# Nanobody substitutions against a plant autophagy-related protein

The site on this autophagy-related protein from Pentapetalae mixes nonpolar patches with charged side chains and exposed backbone. A binder must cover the former while replacing the hydrogen bonds that polar groups would otherwise make with water. The structures and effects described here are expected from structure prediction rather than measured, and real binding may differ.

Target sequence: MGKATAKRFKEEFTLEQRVQESRDMIAKHPDRVPVVAERYKKSDLPDLDKKKFLVPRDMPVGQFIRTLSGRLGVDPGKAMFVFVGNTLPQISSTIESVYNSYKEEDGFLYMCYGTENTFGSL

Starting nanobody: EVQLVESGGGLVQPGGSLRLSCVGSGRLDSADAMGWYRQAPGQEPEFLARIESDGSTKYADSVKGRFTISRDLAKSTVYLQMDYLKPEDTAVYYCNAIFRRLRIAAWGQGTQVTVSS

The predicted pose of the binder on its target:
């Protein structure tokens, strides 16, 4: 019996739906940017129930990681990373700067989360 | 705020050596661990080495015996000595600092290492 893989946001919604959603989110909240956060495929962390976030433009990446760790109940003995594309953003970068550099054609910034063990550190 | 800056990358011939440095600004002495990772184009990041606050170290099997992590806490610096370099070691090398209490890893921007004739 194969395991069902949780659907990615891009598999769940068409490009047209995602474009309209990101535009609506930005129009309602111009001081924020739309972010989709999903589990890195090799991480042992749980999937988020809620994948979409409206994140203040001036929020540092590190603060957003702390928000995710709280929602996920990450063990205090572990440190989280986020991936954006093939990049590990600096925690001092603002979400706005990362959004402007890496947002996708649908207007969302996509992040994957994992822990320090994700890349073979054990 | 902790910022990390890697240096010491460059072009080296196969069999050569490089020493990478990672200088931290801020409170690097409060980090629970410091480490090195690398990422080749089109590949996922790969763990290489970690040094814990108690001085204990761990290495990925792919680099054990060739790479050595060390640190100088007075200079807020972690090092990666790389010996017997091979073309497959070509990558961008990143250092990190782990703050488990905060559940955050800080990363540098990377330094390019190219092993080629």

Numbering is sequential along each chain, with no antibody scheme applied. The nanobody meets the target through its framework and binding loops, chiefly CDR3. Each step makes substitutions in the incumbent, the best design so far, and is compared with it.

## Step 1: R100H/L102Q/I104T

With R100H/L102Q/I104T in CDR3, computed binding goes up. His100 gives up arginine's salt bridge to target Glu116, but keeps the hydrogen bond to target Gly77's backbone and adds packing against target Lys78. Gln102 rests against target Arg66, replacing a backbone hydrogen bond. The smaller Thr104 trades target Gly62 and Arg66 for Ile65, retaining Ile91. Binder Glu1 also gains a salt bridge to target Arg66. Credit cannot be divided among the substitutions, and all are carried forward.

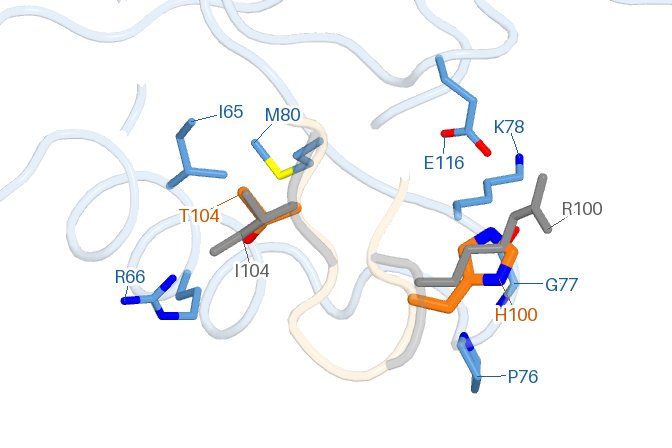
I104T and R100H near target Ile65, Gly77 and Glu116, with old side chains gray, new ones orange and target residues blue. Each close-up shows one of several predicted models, with close polar atoms joined by dashes; the text counts only contacts that most of the models share.

## Step 2: K58F/H100R/R103G

K58F/H100R/R103G underperforms badly in silico, yielding no reliable complex. In CDR2, phenylalanine cannot supply Lys58's hydrogen bond to the backbone of target Leu122. Glycine removes the Arg103 side chain, which lies along target Ser69, Val74 and Pro76. The starting design accommodates Arg100, making the other substitutions likelier causes.

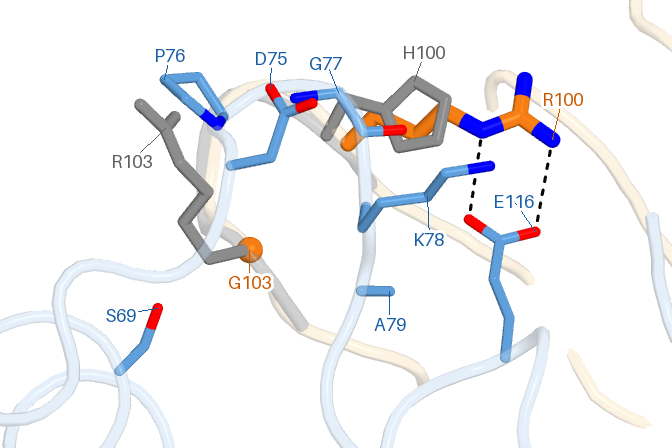
R103G and H100R near target Ser69, Pro76 and Gly77.

## Step 3: K58G/T104K/A106F

Computed binding falls sharply with K58G/T104K/A106F, and again no dependable pose emerges. Besides removing binder Lys58, this puts a charge where Thr104 meets target Ile65 and Ile91, and a ring where Ala106 meets Ile91. Burial of charge or crowding could be responsible.

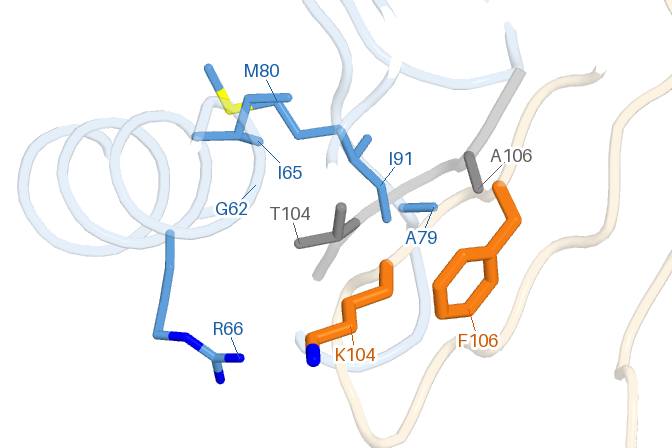
T104K and A106F near target Ile65 and Ile91.

## Step 4: T104L/A105V

The CDR3 pair T104L/A105V is computed to be favorable. Leu104 covers Gly62, Ile65 and Arg66 on the target helix, though it leaves Ile91. Val105 preserves alanine's backbone pairing with target Met80 and adds packing against target Ala79, Met80, Phe81 and Glu116. Fuller nonpolar coverage plausibly explains the gain, and this design becomes the incumbent.

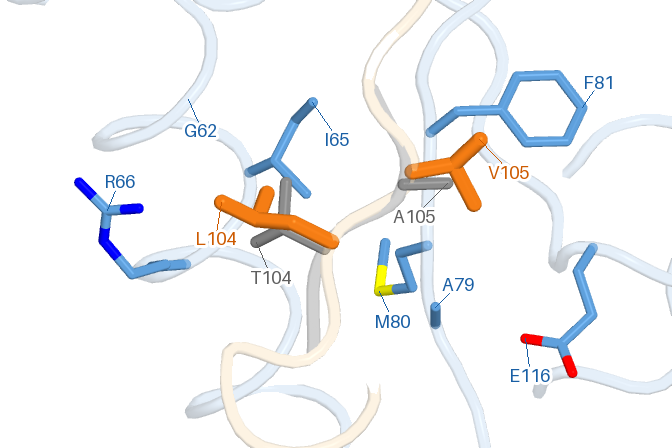
T104L and A105V near target Ile65, Met80 and Phe81.

## Step 5: F99G/R103Q

F99G/R103Q lowers computed binding. Binder residue 99 only grazes target Ala79 in either form, although glycine may loosen CDR3. Gln103 hydrogen-bonds to the backbone of target Val74 and Asp75, but lacks arginine's packing on target Ser69, Asp75 and Pro76. Polar contacts alone may not replace the longer side chain.

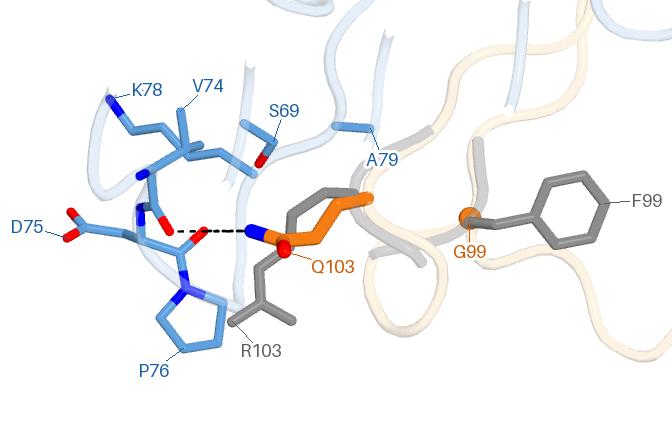
R103Q and F99G near target Val74, Asp75 and Ala79.

## Step 6: R50K/L104V

R50K/L104V outperforms the incumbent in silico. In CDR2, residue 50 stays positive and remains at the fringe of the interface, near target Ser121. Val104 keeps target Gly62 and Ile65 while releasing Arg66. Nearby, binder Gln102 gains a backbone hydrogen bond to target Arg66, and binder Arg103 bonds to target Ser69. The shorter valine may let the loop settle against the helix, although its effect is not isolated. Both substitutions are kept.

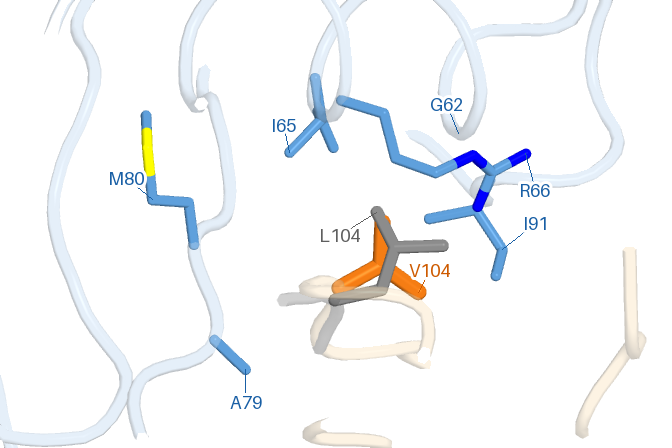
L104V near target Gly62, Ile65 and Arg66.

## Step 7: I98Y/A106F

I98Y/A106F is computed to be strongly unfavorable, leaving the binder's placement uncertain. In the incumbent, Ile98 rests against target Glu116 and Ala106 against target Ile91. Aromatic rings may be too bulky at one or both of these CDR3 positions.

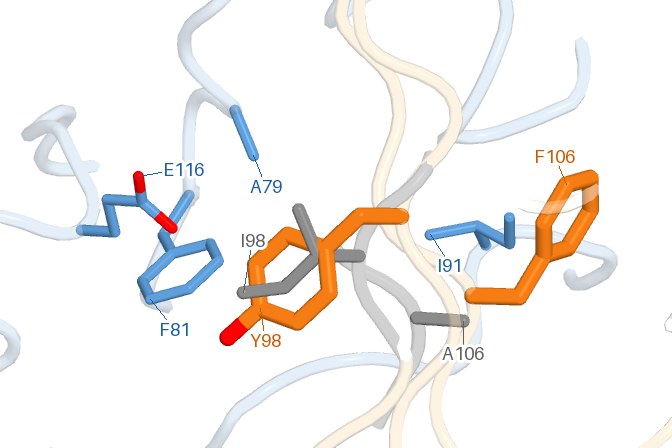
I98Y and A106F near target Glu116 and Ile91.

## Step 8: K58I/H100G

Under K58I/H100G, computed binding drops steeply and no credible pose remains. Binder Lys58 has no persistent target contact in this incumbent. His100, however, packs on target Gly77 and Lys78 and hydrogen-bonds to Gly77's backbone and to Glu116. Losing its ring is the more visible cost, though an indirect role for Lys58 remains possible.

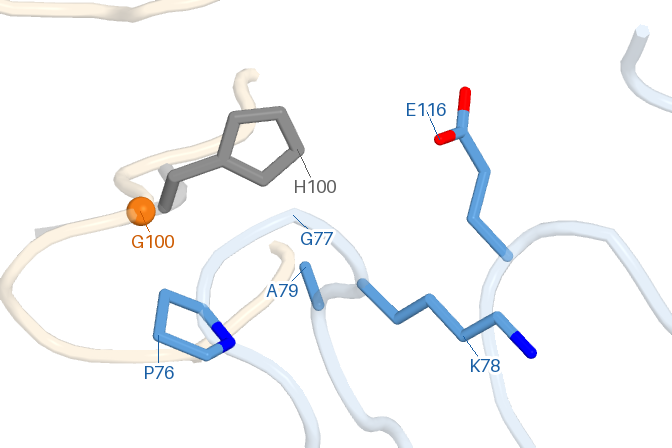
H100G near target Gly77, Lys78 and Glu116.

## Step 9: I98L/V104L/V105L

Despite conservative chemistry, I98L/V104L/V105L underperforms by a wide margin in silico. Leu98 adds contact with target Ala79 and Leu104 with target Ile91, while Leu105 loses Ala79. Binder His100 loses its hydrogen bond to target Glu116, and binder Glu1 its bond to target Gln63's backbone. The contacts do not readily explain so large a decline. Leu104 belongs to an earlier incumbent, which points tentatively to the other leucines.

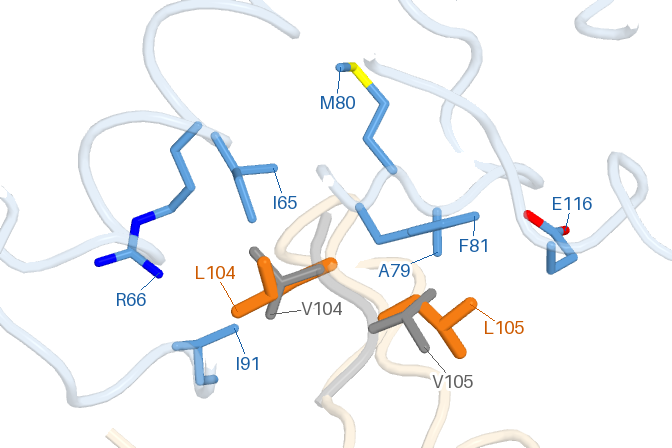
V105L and V104L near target Ile65, Ala79 and Phe81.

## Step 10: H100R/R103M

Computed binding goes down with H100R/R103M. Arg100 restores the salt bridge to target Glu116, but loses histidine's hydrogen bond to target Gly77 and packing on Lys78. Met103 lies against target Ser69 and Val74 without arginine's hydrogen bonds to them, and binder Gln102 loses its bond to target Arg66. The salt bridge apparently does not offset these losses.

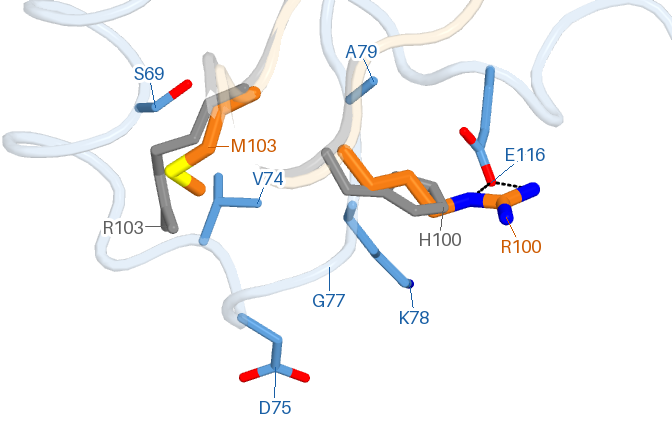
R103M and H100R near target Ser69, Val74 and Glu116.

## Step 11: I98V/V105K

I98V/V105K is computed to be unfavorable. The shortened Val98 now only brushes target Glu116. Lys105 gains a hydrogen bond to that residue's backbone, but loses target Ala79 and brings a charge near target Phe81. Binder Gln102 and Arg103 also lose their bonds to the target helix, suggesting a less snug loop.

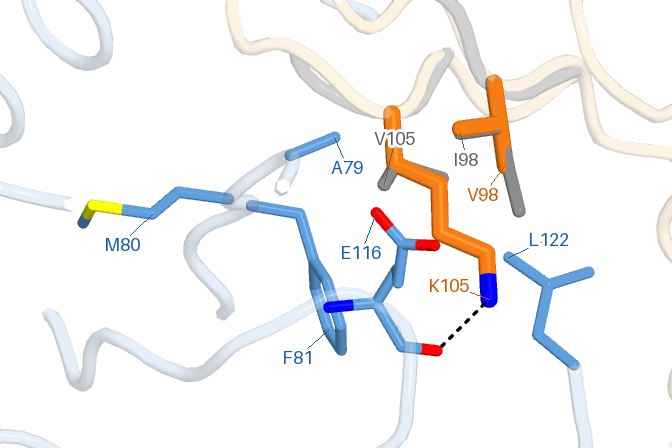
V105K and I98V near target Ala79, Phe81 and Glu116.

## Step 12: F99W/R103Y

F99W/R103Y brings computed binding far down. Trp99, like phenylalanine, makes only glancing contact with target Ala79. Tyr103 covers target Ser69, Val74 and Pro76, but forfeits arginine's side-chain hydrogen bonds, and binder Gln102 loses its bond to target Arg66. Aromatic packing seems a poor exchange here, although Trp99 may contribute.

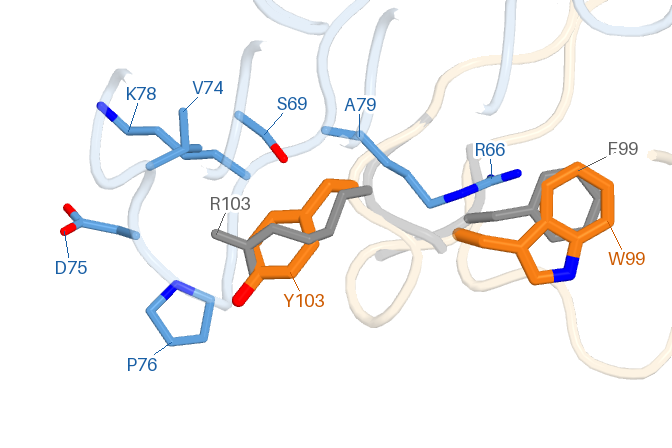
R103Y and F99W near target Ser69, Pro76 and Ala79.

## Step 13: K50Q/K58T/R103L

In silico, K50Q/K58T/R103L greatly underperforms and gives no trustworthy complex. The CDR2 lysines have little direct contact to lose, whereas Leu103 cannot reproduce arginine's hydrogen bonds to target Ser69 and Val74. Each substitution also removes a positive charge, so the cause is unresolved.

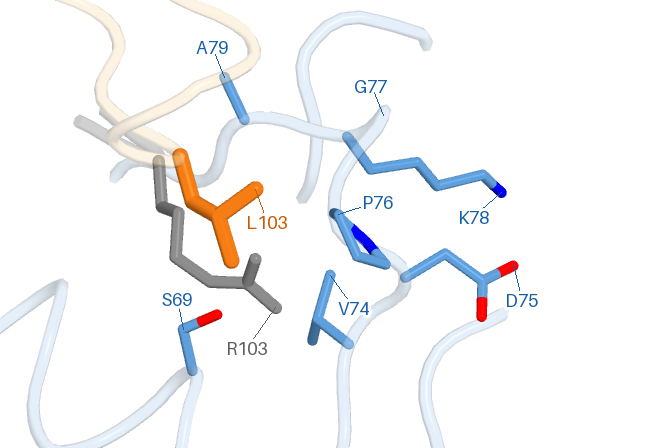
R103L, laid onto the incumbent's pose, near target Ser69 and Val74.

## Step 14: I98Y/A106Y

I98Y/A106Y is computed to be highly unfavorable, again without a convincing pose. Like step 7, it introduces rings beside target Glu116 and Ile91. A hydroxyl on binder residue 106 offers no rescue, consistent with a problem of size at either position.

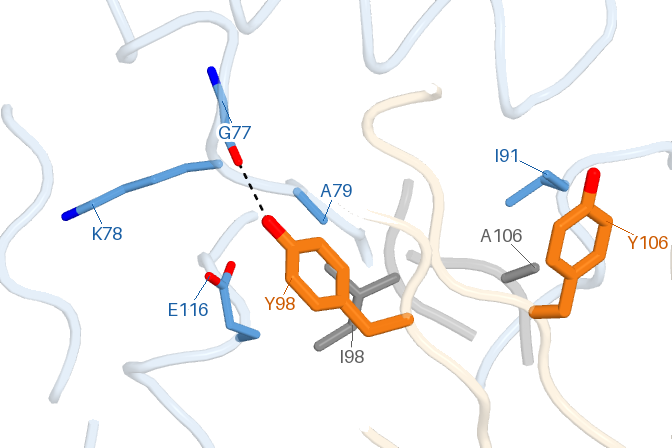
I98Y and A106Y near target Ile91 and Glu116.

## Step 15: H100L/R103G

A large fall in computed binding follows H100L/R103G. Leu100 touches target Lys78 but lacks histidine's hydrogen bonds to target Gly77 and Glu116. Gly103 retains only the backbone pairing with target Met80, and binder Val104 loses target Gly62. Backbone pairing appears insufficient without the surrounding polar side chains.

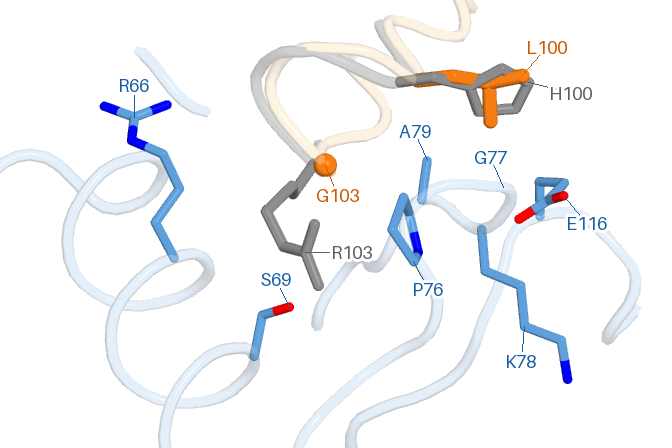
R103G and H100L near target Ser69, Gly77 and Lys78.

## Step 16: R103M/V105L

R103M/V105L underperforms markedly in silico. Met103 again replaces hydrogen bonds to target Ser69 and Val74 with packing, and Leu105 again loses target Ala79. The decline exceeds that of step 10, which shares Met103, suggesting that leucine fits position 105 less well than valine.

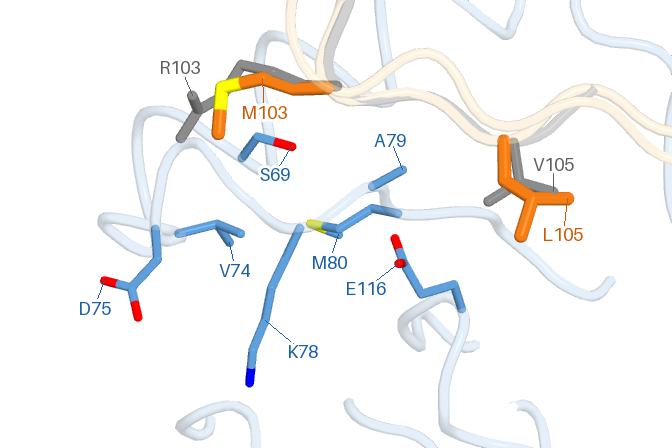
R103M and V105L near target Ser69, Val74 and Ala79.

## What the predictions favor

The best design is that of step 6, carrying R50K/R100H/L102Q/I104V/A105V. Its computed binding is far above that of the starting nanobody, and its interface is predicted with confidence.

Final nanobody: EVQLVESGGGLVQPGGSLRLSCVGSGRLDSADAMGWYRQAPGQEPEFLAKIESDGSTKYADSVKGRFTISRDLAKSTVYLQMDYLKPEDTAVYYCNAIFHRQRVVAWGQGTQVTVSS

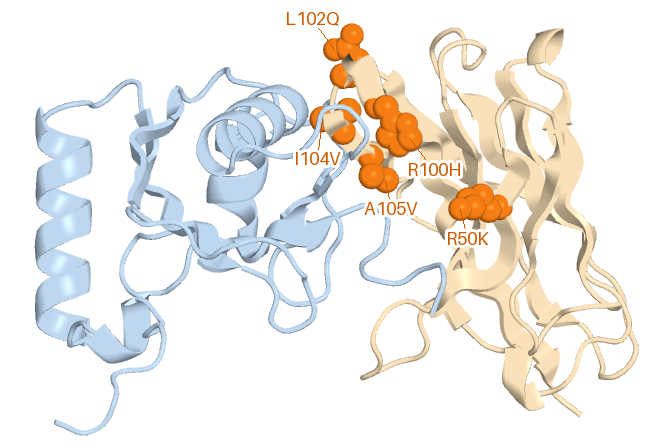
The final complex, with the target pale blue, the binder pale orange and side chains that differ from the start as orange spheres.

Because substitutions always come in groups, individual preferences are inferences. CDR3 carries the core of the interface, with binder residues 103 and 105 pairing with the backbone of target Met80. The predictions favor a long hydrogen-bond donor at 103, where every variant lacking arginine underperforms. They also favor histidine at 100, bridging target Gly77 and Glu116, while the backbone of binder Gln102 engages target Arg66.

The neighboring positions suit compact nonpolar side chains: Val104 against target Gly62 and Ile65, Val105 against Ala79 and Phe81, Ala106 against Ile91, and Ile98 against Glu116. The unchanged framework surrounds this core, with Tyr37 and Pro45 on target Phe119, Trp107 on target Phe81 and Leu88, and Glu1 and Glu44 forming salt bridges to target Arg66 and Lys42, respectively.

The predictions argue against aromatic rings at binder positions 98 and 106, lysine at 104 or 105, leucine at 105, and loss of the polar side chains at 100 and 103. Binder Phe99 and Lys58 are best retained as a precaution, since every variant replacing either underperforms in silico despite their sparse contacts.